Refining a minibinder against Yarrowia YALI0B11308p

A leucine on a helix of the Yarrowia protein YALI0B11308p lay at the middle of this binding site, surrounded by a proline-bearing loop, several serines and a few charged side chains. All structures and outcomes here were computed by structure prediction, and none was measured in an assay.

Target sequence: MAQTLTSIKDFLATCSRDDVESVTVKYSANDTKFKIRCPRMLYTLTVDDRTKADKIVQSLPSSIKIIKIGK

Starting binder, 86 residues: HHHEKLSTEAEQQKAQRKAQYLMKEYQYYYRRYKRAEKKAKKGGKGGKEEKKEAKRLLEKAKRAKQKYFRLLIILMDMLFGEDDAQ

Folding the sequences together gives this model.
């Protein structure tokens, strides 16, 4: 199952869940995609501002497994 | 509110310091939780006292994590404003 997130608020709220397994950050030329893997769901947030995306990555606690692709 | 610009700067600084504290608190309790969990498993019998300590540490870590993310949402909204739904 996959779901598109449309806000940073929803992304951060989802990241605070206890069932988050990993967060994948895929850097592309025009955007950065954050994918939150939960047992049954994959949540995707697309951020088109690299500075905003970098701030989000820096804000995530070290207990979250973060997988970076394309950087 | 235009006067919010001055109070917003002070509020941002206070919120940033609180976020740093909450992140440190979360990391501290989470690391201690992992150690206690490991000790409980290594005991083979599931050491009763280590299980209690692990549960206590996990609850402290969860509380700090929730506070951190709530504050982080506020900080991100203040810094970048509303998310654009497109």
């Amino acid at each position: 199952m996959a779901q598109t997130l449309t806000s940073i608020k929803d992304f951060l709220a989802t990241c605070s869940r206890d069932d988050v397994e990993s967060v994948t950050v895929k850097y592309s030329a025009n955007d950065t995609k954050f994918k939150i893997r939960c047992p049954r769901m994959l949540y995707t947030l697309t951020v088109d501002d690299r500075t905003k995306a970098d701030k989000i990555v820096q804000s995530l606690p070290s207990s979250i497994k973060i997988i970076k692709i394309g950087k | 509110h235009h006067h919010e610009k001055l109070s917003t700067e002070a509020e941002q600084q206070k919120a940033q310091r609180k976020a740093q504290y909450l992140m440190k608190e979360y990391q501290y309790y989470y690391r201690r939780y992992k150690r206690a969990e490991k000790k409980a498993k290594k005991g083979g019998k599931g050491g009763k006292e280590e299980k209690k300590e692990a549960k206590r540490l996990l609850e402290k870590a969860k509380r700090a994590k929730q506070k951190y993310f709530r504050l982080l949402i506020i900080l991100m909204d203040m810094l970048f404003g509303e998310d654009d739904a497109q």

The binder's second helix ran across that leucine, target Leu12, while its first helix met the target loop from Pro61 to Ser63. Each candidate was made by changing the best binder so far, the incumbent, and was compared with it.

The first change, Asp84Gln, fell in the binder's tail, where the aspartate grazed target Thr6. Carrying it, the binder was predicted to bind about as well as the incumbent, which stayed. The glutamine only brushed target Thr6 and Lys52, probably too lightly for the lost charge to matter.

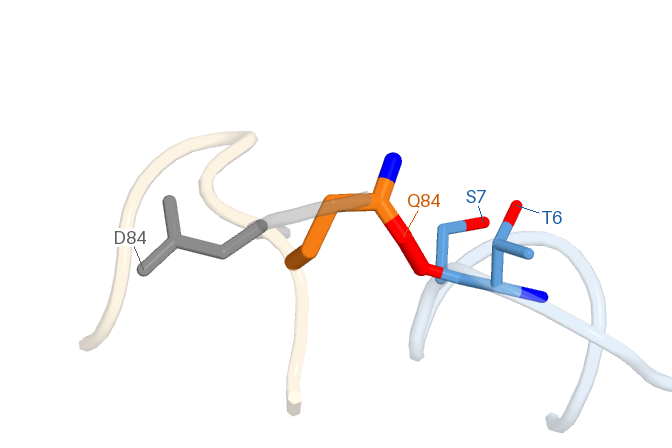
Binder Asp84Gln near target Thr6 and Ser7, with the old side chain gray, the new one orange and target residues blue. The close-ups each come from a single predicted structure, whose polar contacts are dashed; the discussion ignores those that don't recur across predictions.

Phe69Leu and Leu72Phe came together on the second helix. Phe69 had rested against target Leu12, Cys15, Ser16 and Pro61, and Leu72 against target Leu12 and Ser59. Swapped into the incumbent, the changes severely impaired predicted binding and were dropped. No reliable pose emerged, so contacts could not explain the loss, although the exchange suggested that the placement of hydrophobic bulk mattered.

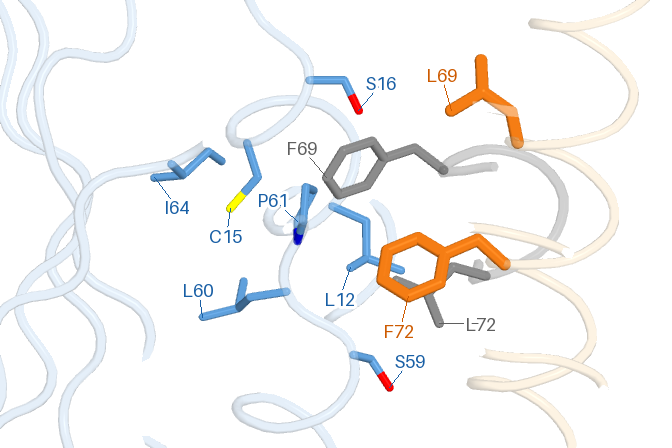
Binder Phe69Leu and Leu72Phe near target Leu12, Cys15, Ser16, Ser59 and Pro61.

The next candidate combined Phe69Trp, in that same hydrophobic patch, with Asp83Asn. Binder Asp83 had touched target Ser7 and hydrogen-bonded to the backbone of target Ile8. For this variant, modelled binding deteriorated sharply, and the incumbent stood. The binder could not be placed with confidence. Tryptophan may have been too large, but neither change was tested alone.

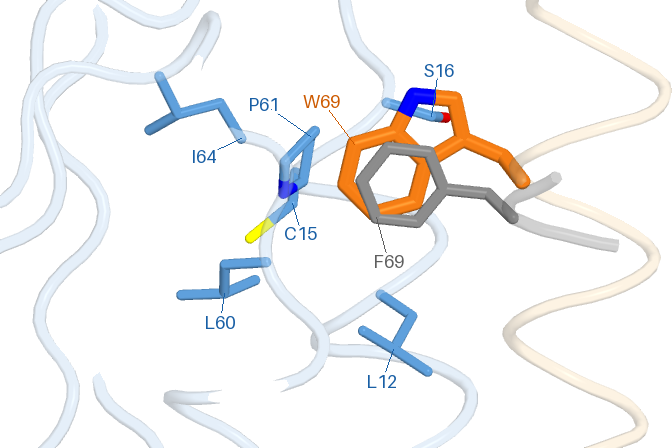
Binder Phe69Trp near target Leu12, Cys15, Ser16 and Pro61.

Tyr26His altered a first-helix tyrosine that lay against target Pro61 and Ser63 and hydrogen-bonded to the serine. Given this change, the variant was expected to far surpass the incumbent in binding, and it took over. Histidine gave up the proline contact but kept both interactions with Ser63. Elsewhere, binder Lys65 and Gln66 gained hydrogen bonds to the backbones of target Arg17 and Ser16, respectively, and binder Ile73 reached target Ala13. The smaller ring may have let the second helix settle more closely.

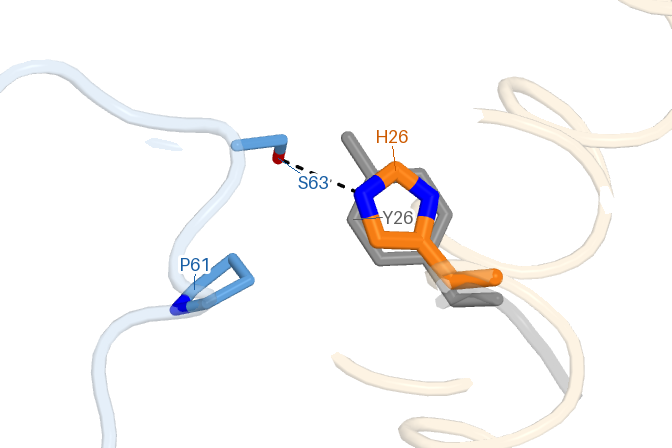
Binder Tyr26His beside target Pro61 and Ser63.

Leu72Phe was then paired with Phe80Tyr. Leu72 had contacted target Leu12 and Ser59, while Phe80 had leaned on target Lys52 and Lys55. On this prediction, the pair would make binding much weaker, so it was discarded. There was no trustworthy pose to inspect, though a ring at position 72 had now appeared in two poor candidates, hinting at crowding.

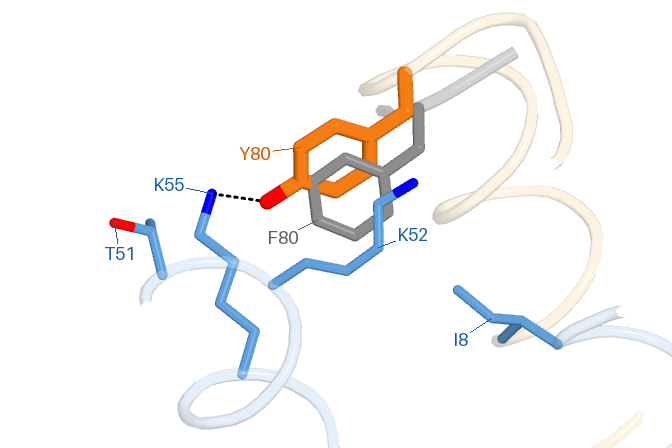
Binder Phe80Tyr near target Ile8, Thr51, Lys52 and Lys55.

Another candidate joined Tyr68Phe with Phe80Gly. Tyr68 had hydrogen-bonded to the backbone of target Ser59, and Phe80 had covered the two target lysines. What the pair did to computed binding was weaken it greatly, and neither change was kept. Lacking the hydroxyl, Phe68 only skimmed Ser59, and Gly80 made no lasting contact. The binder's tail gained a salt bridge and a backbone hydrogen bond, but its Gln27, Lys62 and Gln66 lost polar links to the target. Either change could have been responsible.

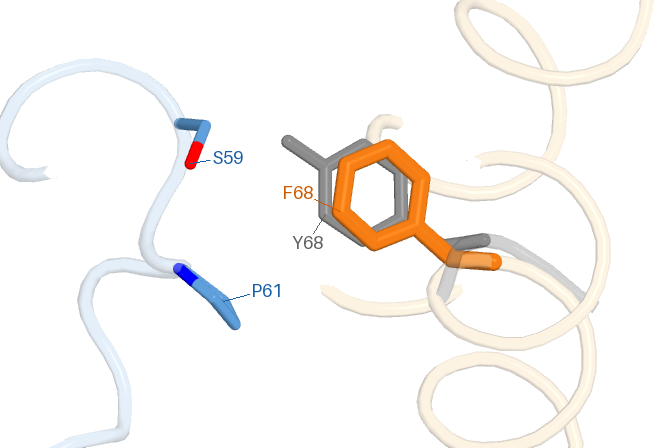
Binder Tyr68Phe beside target Ser59 and Pro61.

Leu72Gln put a polar side chain where leucine had met target Leu12 and Ser59. Carrying it, the binder was predicted to be weaker than the incumbent, which remained. Glutamine kept the Ser59 contact but lost Leu12, and new contacts from binder Tyr68 and the tail did not compensate. An amide was probably a poor partner for the target's leucine.

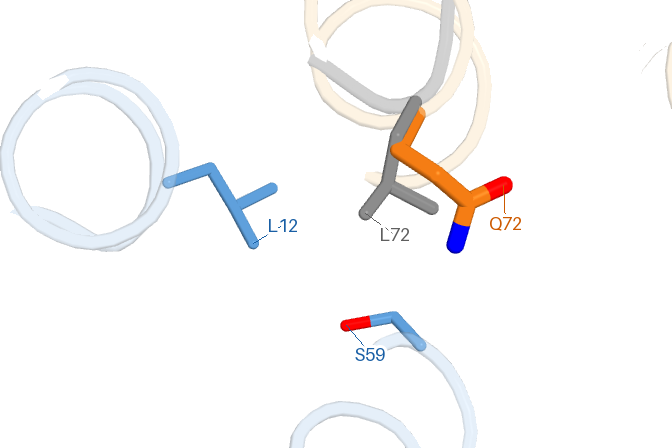
Binder Leu72Gln beside target Leu12 and Ser59.

Tyr30Trp and Gln86Asn changed a first-helix ring resting on target Ser63 and the binder's terminal residue, which had no stable partner. Introduced into the incumbent, they boosted predicted binding, and both were carried forward alongside His26. Trp30 still lay on Ser63, while Asn86 hydrogen-bonded to the backbone of target Thr46 and touched target Asp48. The shorter amide may have secured the tail, or the broader ring may have covered the serine better; their contributions were not separated.

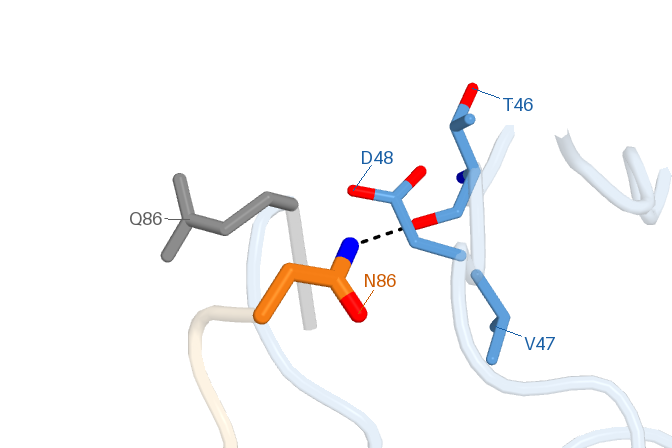
Binder Gln86Asn near target Thr46, Val47 and Asp48, with the old binder laid onto the new pose.

Gln16Lys and Phe80Trp followed. Binder Gln16 had no consistent target contact, whereas Phe80 now touched target Ile8 as well as Lys52 and Lys55. For this variant, predicted binding deteriorated, and it was set aside. Binder Lys16 found no partner, and Trp80 kept the lysines but lost Ile8. Binder Lys65 also lost its hydrogen bond to target Ser16, and binder Leu72 left target Ser59. The bulkier ring, perhaps displacing the helix, was the likelier cause.

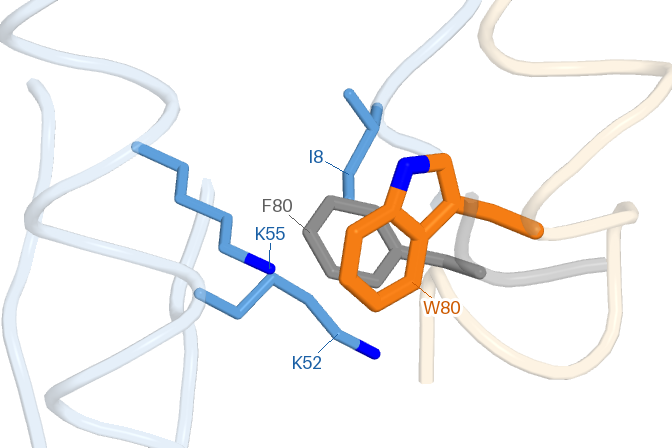
Binder Phe80Trp near target Ile8, Lys52 and Lys55.

Phe69Ala put a methyl group in place of the side chain lying among target Leu12, Cys15, Ser16 and Pro61. Given this change, the variant was expected to fall far short of the incumbent in binding, and Phe69 stayed. No dependable pose was found. Because the change came alone, it suggested that the ring anchored the interface.

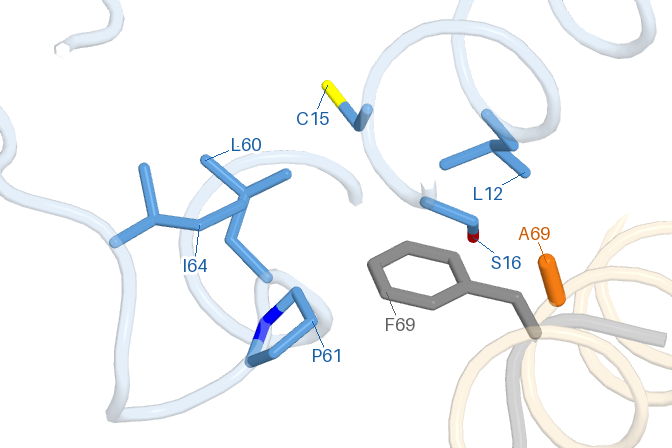
Binder Phe69Ala near target Leu12, Cys15, Ser16 and Pro61.

Lys62Asn replaced a second-helix lysine that touched target Asp18 and formed a salt bridge with it. On this prediction, binding would be about the same, so the incumbent was retained. Asparagine stayed against Asp18 and hydrogen-bonded to it, suggesting that a neutral donor could stand in for the charge.

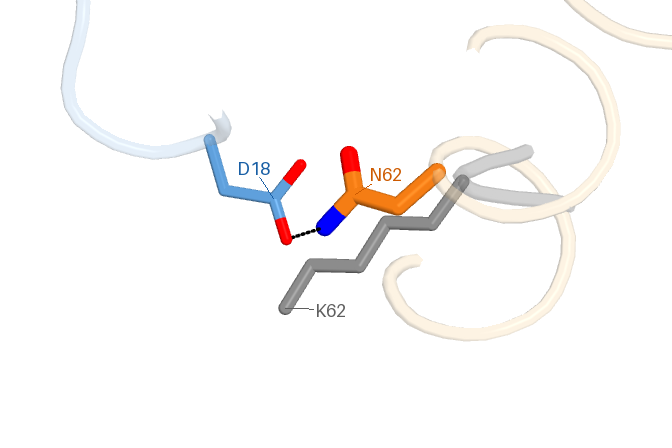
Binder Lys62Asn beside target Asp18.

Met23Gln was tried with Phe80Trp. Met23, on the first helix, had rested on target Pro61, and Phe80 on target Ile8, Lys52 and Lys55. The modelled effect was to weaken binding, and the pair was dropped. Gln23 only grazed target Ser59, Leu60 and Pro61, while Trp80 kept the old contacts and added target Ile56. Losing hydrophobic cover on the proline may have hurt, although tryptophan at position 80 had now accompanied two setbacks.

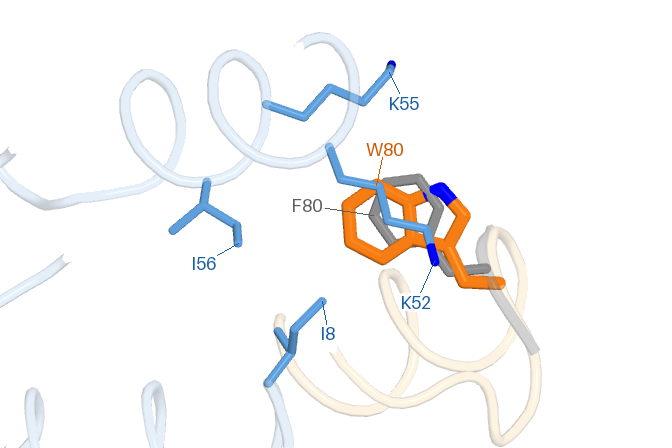
Binder Phe80Trp near target Ile8, Lys52, Lys55 and Ile56.

Trp30Ser and Asn86Leu revisited the ring on target Ser63 and the amide at target Thr46 and Asp48. Carrying both, the binder was computed to be weaker than the incumbent, which held its place. Ser30 had no steady partner, Leu86 moved to target Ser7 and Leu45, and binder Ile73 lost target Ala13. Serine was probably too short, and leucine's side chain could not hydrogen-bond, but either might explain the result.

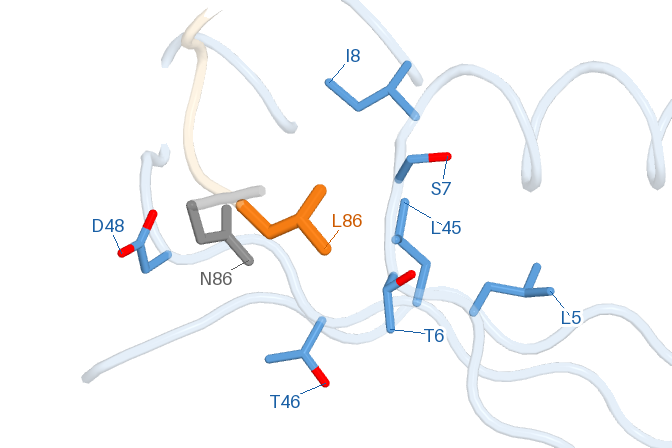
Binder Asn86Leu near target Ser7, Leu45, Thr46 and Asp48.

Phe69Leu then came alone, at the position touching target Leu12, Cys15, Ser16 and Pro61. Swapped into the incumbent, it impaired predicted binding and was not kept. Leucine retained the other partners but missed Leu12, as did binder Met76. Binder Lys65 traded its hydrogen bond to target Ser16 and salt bridge to target Asp18 for packing contacts. The smaller side chain apparently filled the patch only partly.

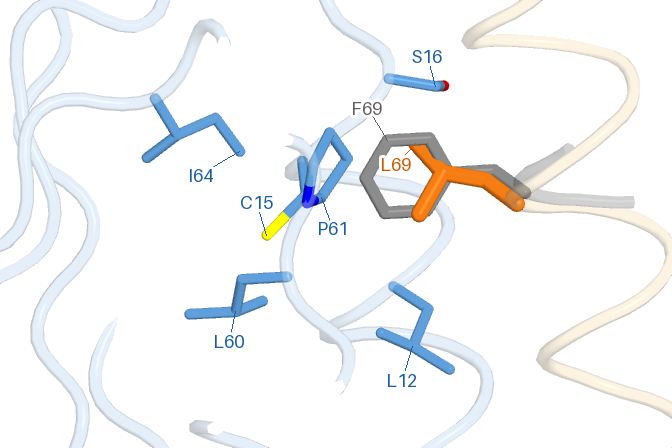
Binder Phe69Leu near target Leu12, Cys15, Ser16 and Pro61.

Phe69Met offered the same patch a flexible, unbranched side chain. For this variant, computed binding deteriorated greatly, and the incumbent stayed. Methionine touched target Leu12, Ser16 and Pro61 but missed Cys15. Binder Lys65 again lost its original polar links, bonding instead to the backbone of target Cys15. Hydrophobicity seemingly could not replace a flat, rigid ring, though the contacts did not explain why methionine fared worse than leucine.

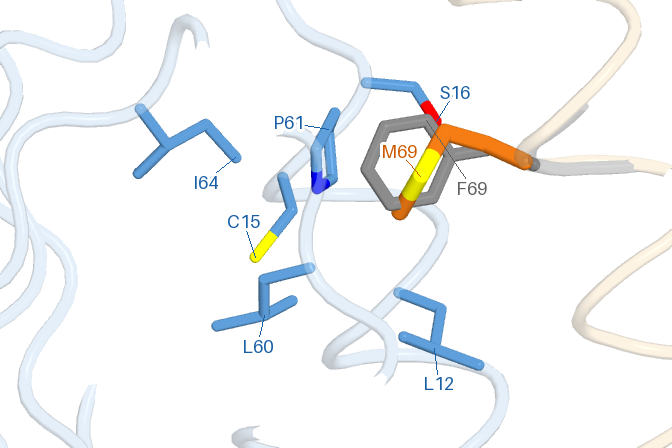
Binder Phe69Met near target Leu12, Cys15, Ser16 and Pro61.

Lys62Asn returned with Asp84Asn. Lys62 had formed a salt bridge with target Asp18, while Asp84 lightly touched target Thr6, Ser7, Ile8 and Lys52. Given both changes, the variant was expected to roughly equal the incumbent in binding, and did not replace it. Asn62 again hydrogen-bonded to Asp18, and the backbone of Asn84 bonded to Lys52, with no evident benefit.

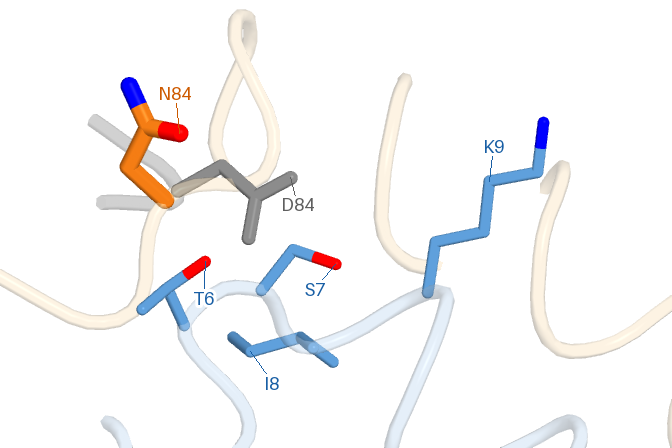
Binder Asp84Asn near target Thr6, Ser7, Ile8 and Lys9.

The best design overall carried Tyr26His, Tyr30Trp and Gln86Asn. It was predicted to bind far better than the starting binder, with a confidently modelled interface.

Final binder: HHHEKLSTEAEQQKAQRKAQYLMKEHQYYWRRYKRAEKKAKKGGKGGKEEKKEAKRLLEKAKRAKQKYFRLLIILMDMLFGEDDAN

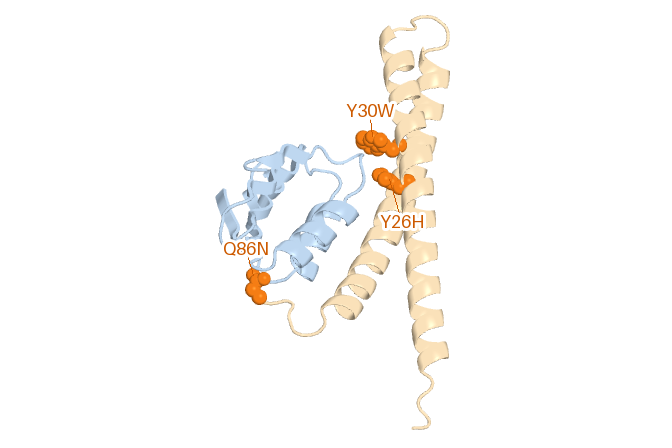
The final complex, with the target pale blue, the binder pale orange and the changed side chains His26, Trp30 and Asn86 as orange spheres.

The predictions favored a closely fitted hydrophobic face on the binder's second helix. Position 69 needed phenylalanine against target Leu12, Cys15, Ser16 and Pro61, and position 72 did best with leucine. Binder Ile73 and Met76, never varied, also covered target Leu12, while binder Phe80 lay on target Ile8, Lys52 and Lys55.

Around that core, the predictions favored histidine at binder position 26 to bond with target Ser63. They also favored, as a pair, tryptophan at 30 over that serine and asparagine at 86 against the backbone of target Thr46. Binder position 62 accepted lysine or asparagine opposite target Asp18, and position 84 tolerated either amide.

The clearest things to avoid in the binder were nonaromatic replacements at 69 and glutamine at 72. Tryptophan at 69, phenylalanine at 72, replacements for Phe80, glutamine at 23 and loss of the Tyr68 hydroxyl were also suspect, although each was seen only alongside another change.